# Editing a nanobody against a four-helix bundle

The target is a four-helix bundle protein from Flavobacteriales, possibly one domain of a longer chain. The site is a largely helical surface with a neighbouring loop.

Target sequence: MRNDKENIIVNKTFDFALNIIEFSEDLYNANRFPLANQIFKSGTSIGADVREAQNAESKADFIHKLKIAAKKADETEYWLLLYLKSSHLISPND

Starting nanobody: QVQLVESGGGLVQAGGSLRLSCAASGSISKVIYQGWYRQAPGKQRELVAAILGKIIIVYADSVKGRFTLSRDNAKNTVYLQMNSLKPEDTAVYYCNVKAGKMYWGQGTQVTVSS

Co-folded model of the target and the binder:
């Protein structure tokens, strides 16, 4: 089955993961280790979970695997919001 | 040294739209994030939307689905498209850039009349 929409999401979540890696390295260089770790783990897991969903054995299994990826996207957003809202409190000038 | 120039604020009826622009100029270190915060009278400044790194965009829950943040990298400009505006969106909107130091624009007033 041709699935151009699934190829798009796989590619977009891979590109997102590359940007998460670069952003996390910037945070490591600014000594933001706890947030950098959380953002790295949850952010790169989105694409991994989306890629795993491409090998699903059923429609129900596919939906379940995408729900796992969606939960990781929500977690990643939470860490990013924490970083943004706290950056004025910790050390804005690196 | 970075300078931020905001534009696009104004008075608009509820349900209307505005587009804010923030142009950055000067010697720019690597940009960690850039975006928009807002402050209503008597309230704390709050995040509206930000681009982190190249493509990571985050929105405050109160504006999701109504506001869209975008960036023109060639012009070092971020745009905030604000649709379905509500009186609660009335505030001074500040452009913000983290690039070595933290930089803020002067603010642009957005007023949404009911």
């Amino acid at each position: 089955m041709r699935n151009d929409k699934e190829n798009i999401i796989v590619n977009k979540t891979f590109d997102f993961a590359l940007n998460i890696i670069e952003f996390s390295e910037d945070l490591y260089n600014a000594n933001r280790f706890p947030l950098a770790n959380q953002i790295f783990k949850s952010g790169t897991s989105i694409g991994a979970d989306v890629r795993e969903a491409q090998n699903a054995e059923s429609k129900a299994d596919f939906i379940h695997k995408l729900k796992i990826a969606a939960k990781k996207a929500d977690e990643t957003e939470y860490w990013l919001l924490l970083y943004l809202k706290s950056s004025h409190l910790i050390s804005p000038n690196d | 040294q970075v300078q931020l120039v905001e534009s696009g604020g104004g008075l608009v009826q509820a349900g209307g739209s505005l587009r804010l622009s923030c142009a950055a100029s000067g010697s720019i270190s690597k940009v960690i994030y850039q975006g928009w915060y807002r402050q209503a009278p008597g309230k704390q400044r709050e995040l509206v939307a930000a681009i982190l790194g190249k493509i990571i965009i985050v929105y405050a829950d109160s504006v999701k689905g109504r506001f869209t943040l975008s960036r023109d990298n060639a012009k070092n400009t971020v745009y905030l498209q604000m649709n379905s505006l509500k009186p609660e969106d009335t505030a001074v909107y500040y452009c913000n850039v983290k690039a070595g130091k933290m930089y803020w624009g002067q603010g642009t007033q957005v007023t949404v009349s009911s």

All structures and binding outcomes here are computed; none is measured. Nanobody residues are numbered sequentially, and CDR1 to CDR3 are its binding loops. Each mutant is compared with the parent sequence, the best design so far.

## Lysine 30 to phenylalanine, leucine 52 to alanine

Q: What do these CDR1 and CDR2 edits do?

A: They bring a large predicted loss. Lys30 forms salt bridges with the target's Glu22 and Asp26, while Leu52 rests against its Phe23, Tyr83 and Leu84. The mutant has no reliable pose; losing either the charge or the hydrophobic bulk could be responsible.

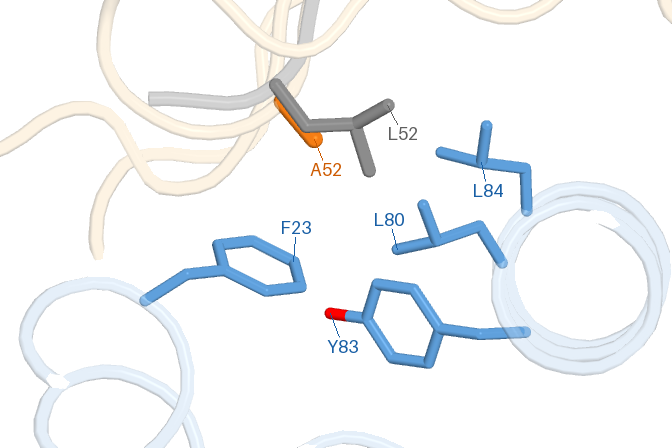
Leucine 52 to alanine near target Phe23, Tyr83 and Leu84, with the old side chain gray, the new orange and target residues blue. In every panel, a dashed line is a polar contact in that particular model; the text counts only contacts that most of the models share.

## Isoleucine 32 to serine, valine 58 to tyrosine

Q: How do two hydroxyl-bearing replacements fare?

A: The predicted loss is large. Ile32 in CDR1 meets target Phe23 and Asp26, and Val58 in CDR2 meets target Leu80 and Leu81. No convincing pose emerges; serine may cover too little, or tyrosine may crowd the leucines.

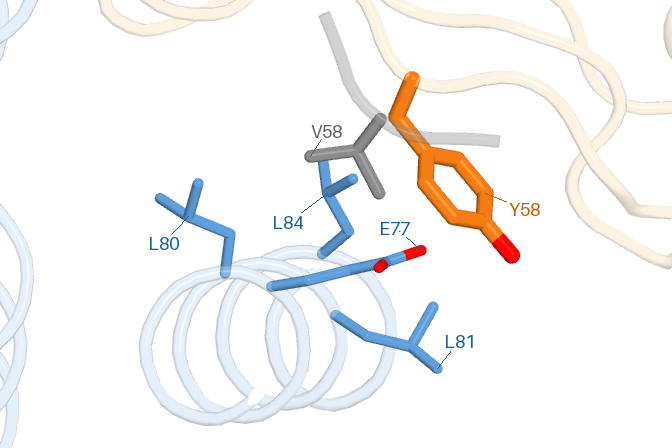
Valine 58 to tyrosine beside target Leu80 and Leu81.

## Leucine 52 to glutamate, glycine 100 to aspartate

Q: What about acids in CDR2 and CDR3?

A: The result is a predicted loss, with no dependable pose. Gly100 only grazes target Asn93, whereas Leu52 occupies a hydrophobic patch where burying a charge is probably costly. Neither edit is tested alone.

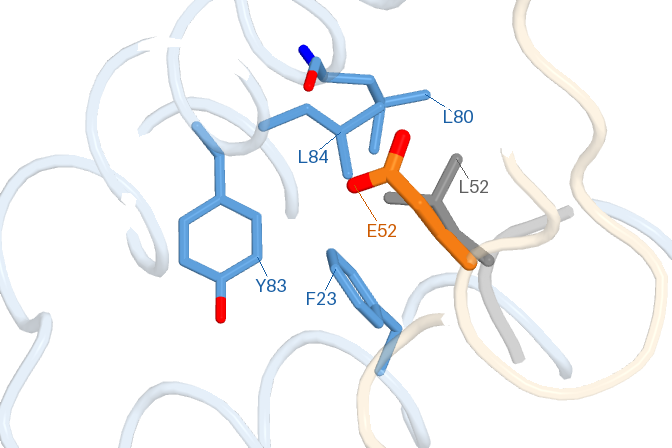
Leucine 52 to glutamate near target Phe23, Tyr83 and Leu84.

## Leucine 52 to proline

Q: How does proline fare in CDR2?

A: It causes a large predicted loss and leaves the pose uncertain. Proline is shorter and restricts the backbone, so in this parent sequence it may not reproduce leucine's fit against target Phe23, Tyr83 and Leu84.

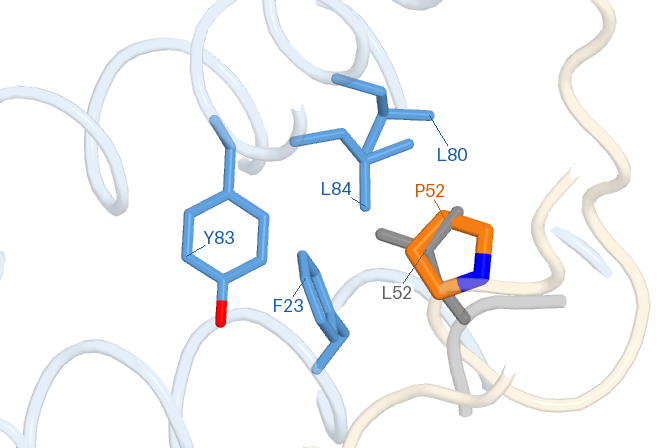
Leucine 52 to proline near target Phe23, Tyr83 and Leu84.

## Isoleucine 32 to serine, isoleucine 56 to valine

Q: What happens when both isoleucines shrink?

A: A large predicted loss follows, without a trustworthy pose. Ile56 in CDR2 lies against target Phe16, Asn19 and Ile20, so trimming it may loosen that contact. Ser32, shared with an earlier loss, is also suspect.

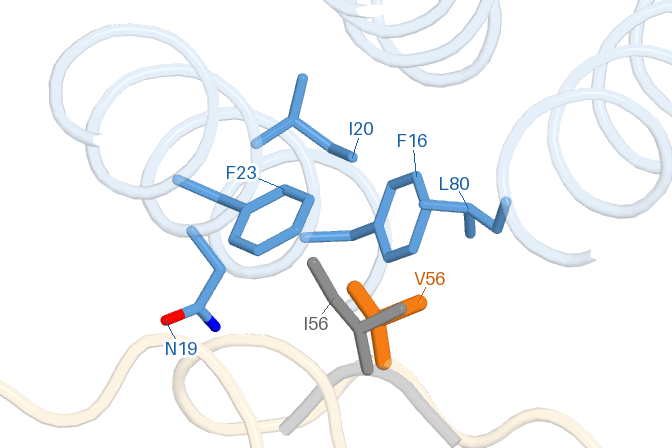
Isoleucine 56 to valine near target Phe16, Asn19 and Ile20.

## Lysine 30 to arginine

Q: Does the kind of positive charge matter?

A: Predicted binding is essentially unchanged. Arginine makes the same salt bridges to target Glu22 and Asp26, suggesting either base serves. The starting design remains the parent sequence.

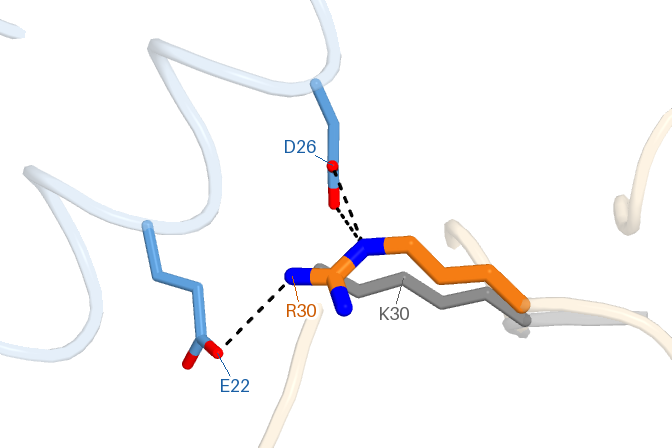
Lysine 30 to arginine beside target Glu22 and Asp26.

## Tyrosine 33 to histidine

Q: What does a smaller ring do in CDR1?

A: It gives a predicted gain and is carried forward. Tyr33 lies against target Tyr83, Leu84 and Ser87. His33 keeps the first two contacts and hydrogen-bonds to Tyr83, so a compact polar ring seems to suit this spot. The binder's Trp104 also gains a hydrogen bond to the backbone of target Pro92.

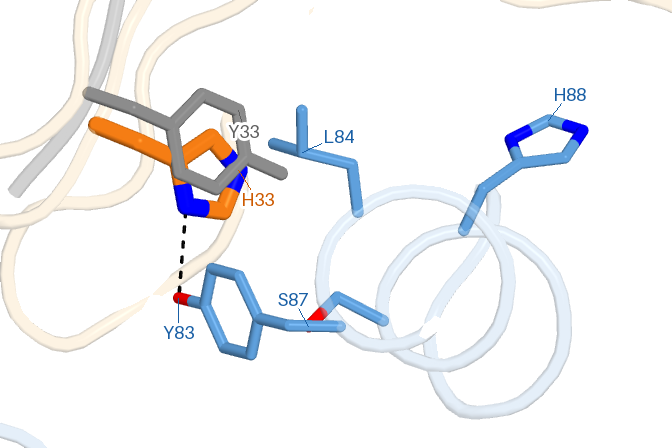
Tyrosine 33 to histidine near target Tyr83, Leu84 and Ser87.

## Leucine 52 to proline, methionine 102 to asparagine

Q: How does this pair fare with His33 present?

A: The pair yields a predicted gain, and both edits join the parent sequence. Pro52 keeps contact with target Phe23 and Leu84, trading Tyr83 for Leu80. In CDR3, Met102 touches target Ser87 and Asp94, whereas Asn102 hydrogen-bonds to the backbone of target Leu89. Given proline's earlier loss, its effect appears to depend on His33, Asn102 or both.

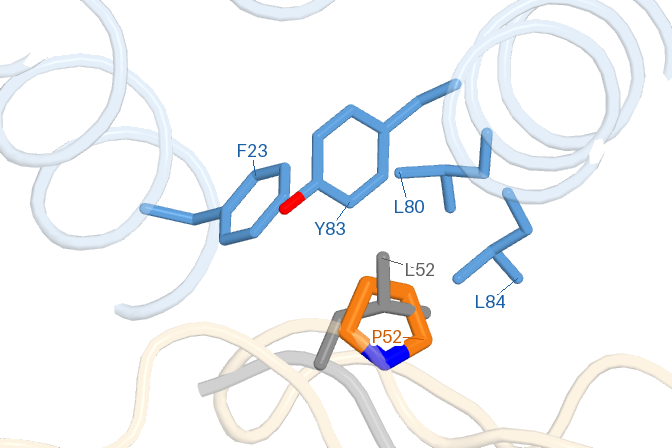
Leucine 52 to proline near target Phe23, Leu80 and Leu84.

## Isoleucine 32 to threonine, isoleucine 55 to valine

Q: What do smaller branched side chains do?

A: They produce a predicted loss. Thr32 only brushes target Phe23, which Ile32 contacts firmly. Val55 in CDR2 retains target Phe16, Asn19, Ile20 and Phe23 but loses Leu80, as does the binder's Ile56. Thinner packing may be the cause, though the edits cannot be separated.

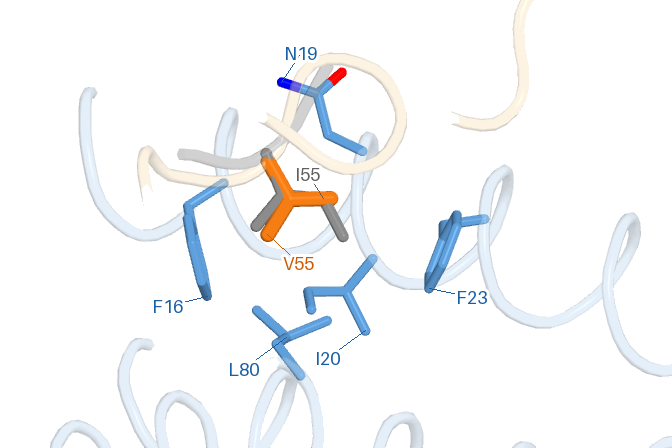
Isoleucine 55 to valine near target Phe16, Ile20 and Leu80.

## Lysine 30 to arginine, with His33, Pro52 and Asn102

Q: How does arginine behave in this background?

A: There is no appreciable predicted change. Both salt bridges to target Glu22 and Asp26 persist, and Lys30 stays.

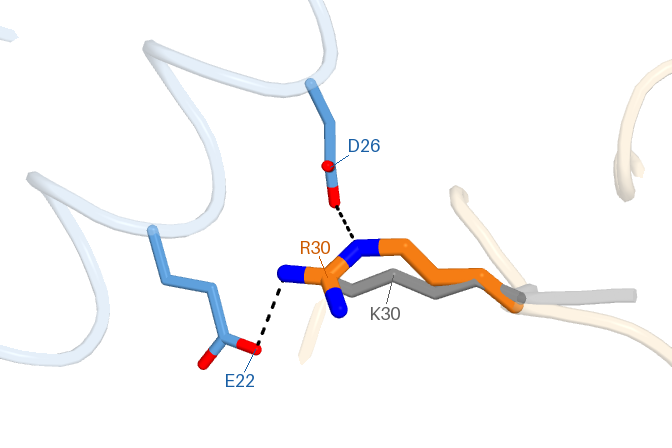
Lysine 30 to arginine next to target Glu22 and Asp26.

## Asparagine 102 to threonine

Q: What does another polar residue do in CDR3?

A: The prediction holds level, so Asn102 stays. Threonine gives up the hydrogen bond to target Leu89 and leans on target Asp94, suggesting that bond is replaceable.

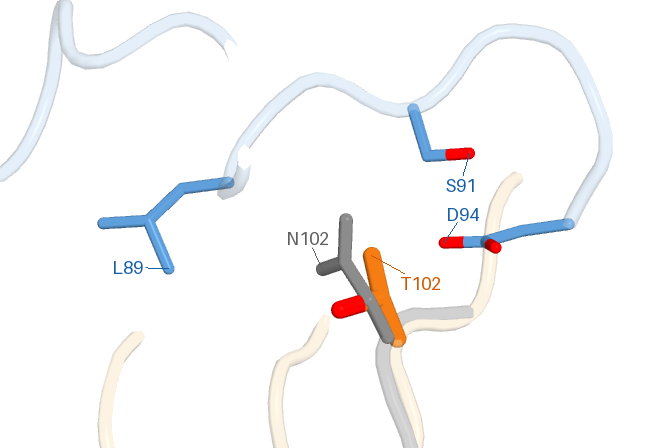
Asparagine 102 to threonine near target Leu89 and Asp94.

## Isoleucine 28 to leucine

Q: Does side-chain branching matter at this CDR1 position?

A: It makes little predicted difference, and the edit is dropped. Neither residue touches the target consistently.

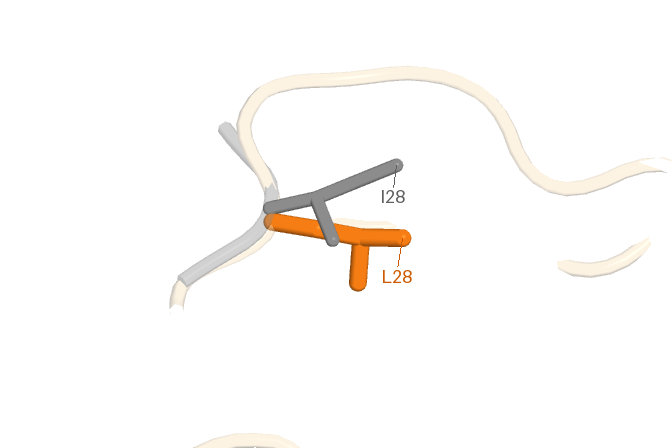
Isoleucine 28 to leucine, with no target residue near enough to draw.

## Histidine 33 to phenylalanine, lysine 98 to methionine

Q: How do two nonpolar replacements fare?

A: The mutant suffers a large predicted loss. Phe33 keeps histidine's contacts with target Tyr83, Leu84 and Leu89 but cannot make its hydrogen bond to Tyr83. Position 98 in CDR3 merely skims that tyrosine either way. The missing bond is a plausible cause, although the lost charge may contribute.

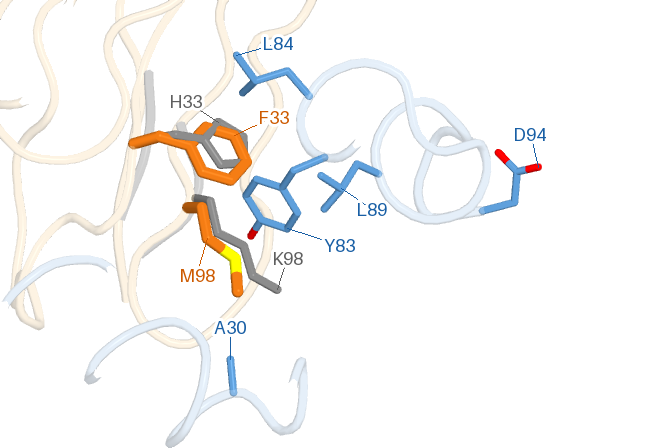
Histidine 33 to phenylalanine and lysine 98 to methionine near target Tyr83, Leu84 and Asp94.

## Isoleucine 55 to glutamate

Q: What does a charge do at this CDR2 position?

A: Predicted binding stays about even, and Ile55 is retained. Glutamate abandons isoleucine's contacts with target Phe16, Ile20, Phe23 and Leu80, only grazing Asn19. Neighbours may compensate: the binder's Ile56 reaches Ile20, and its Lys54 forms a salt bridge with target Glu22.

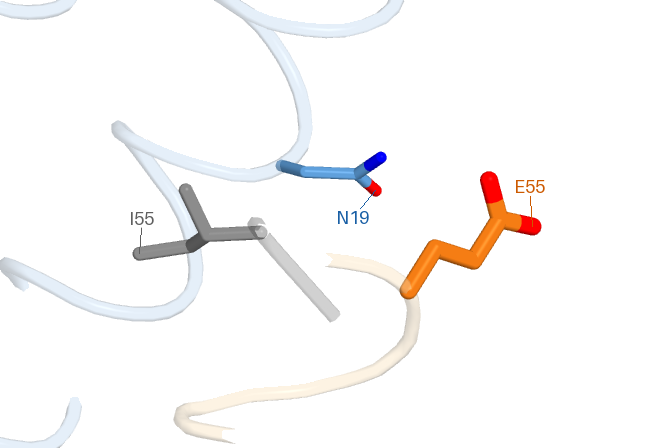
Isoleucine 55 to glutamate near target Asn19, with the old binder laid onto the new pose.

## Isoleucine 32 to leucine, isoleucine 55 to alanine

Q: What follows from reshaping one side chain and shortening another?

A: A predicted gain follows, and this mutant becomes the parent sequence. Leu32 contacts target Asp26 instead of Phe23. Ala55, like glutamate, hardly reaches target Asn19, and the binder's Lys54 again pairs with target Glu22. CDR2 may settle differently without Ile55, but neither edit can be credited alone.

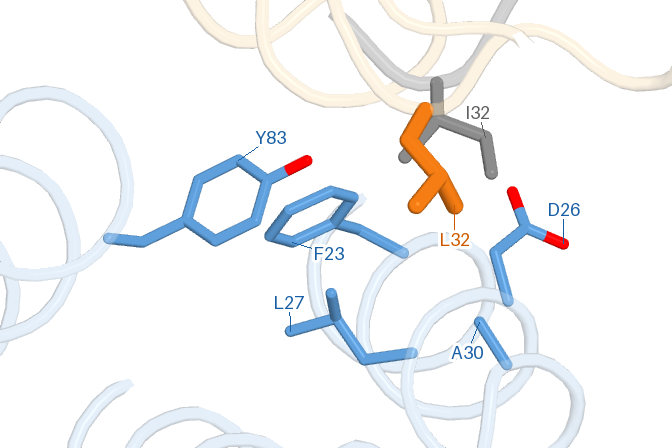
Isoleucine 32 to leucine near target Phe23 and Asp26.

## Alanine 50 to lysine, asparagine 102 to glycine

Q: What do these CDR2 and CDR3 edits do?

A: They lead to a large predicted loss and no credible pose. Ala50 sits against target Leu84, probably a poor place for a long, charged side chain. Asn102 now hydrogen-bonds to target Asp94 and the backbone of His88, and touches Leu89; glycine may loosen that arrangement.

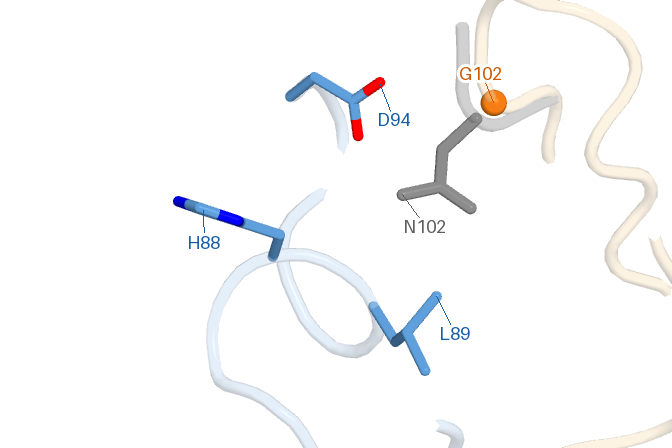
Asparagine 102 to glycine near target His88, Leu89 and Asp94, with the mutant laid onto the earlier design's pose.

## Glycine 53 to asparagine

Q: What does adding a side chain here do to CDR2?

A: The predicted loss is large. Gly53 scarcely meets target Phe23. Asn53 gains a hydrogen bond to target Asp26, but the binder's Ile56 loses target Asn19 and Ile20. The loop may need glycine's small size or flexibility.

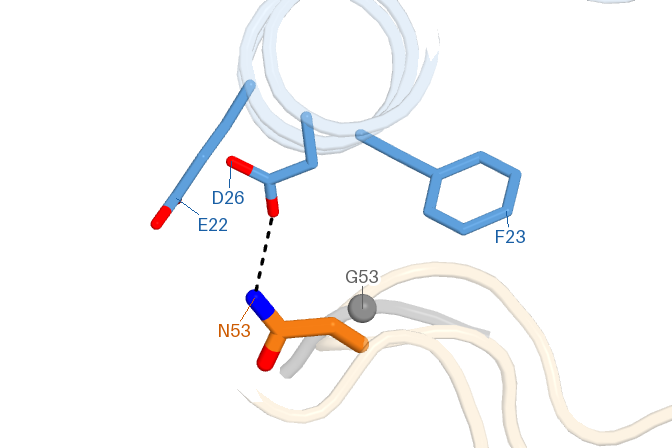
Glycine 53 to asparagine near target Phe23 and Asp26.

## The resulting design

The best design carries isoleucine 32 to leucine, tyrosine 33 to histidine, leucine 52 to proline, isoleucine 55 to alanine and methionine 102 to asparagine. It shows a large predicted gain over the start, with moderate confidence in the modelled interface.

Final nanobody: QVQLVESGGGLVQAGGSLRLSCAASGSISKVLHQGWYRQAPGKQRELVAAIPGKAIIVYADSVKGRFTLSRDNAKNTVYLQMNSLKPEDTAVYYCNVKAGKNYWGQGTQVTVSS

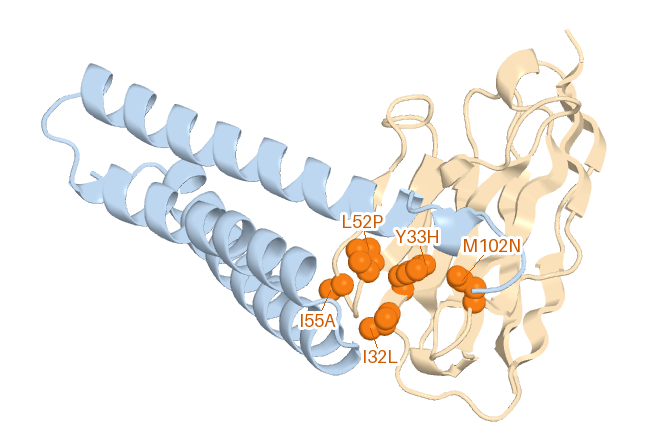
The final complex, with the target pale blue, the binder pale orange and side chains differing from the start as orange spheres.

## What this target wants

The predictions favor hydrophobic cover for the target's Phe16, Ile20, Phe23, Leu80, Leu81 and Leu84, supplied by the binder's Leu47, Ala50, Pro52, Ile56 and Val58. Proline 52 is favored only alongside His33 and Asn102, and position 55 need not be bulky.

Around this patch, they favor histidine at binder position 33 to hydrogen-bond with target Tyr83, leucine or isoleucine at 32, and asparagine or threonine at 102. Lysine or arginine suits position 30, facing target Asp26, while the binder's Lys54, Lys64 and Lys98 pair with target Glu22, Glu77 and Asp94 respectively.

The clearest edit to avoid is asparagine in place of the binder's Gly53. On evidence from paired edits only, the predictions also disfavor charges at 50 or 52, small polar residues at 32, phenylalanine at 30 or 33, and tyrosine at 58.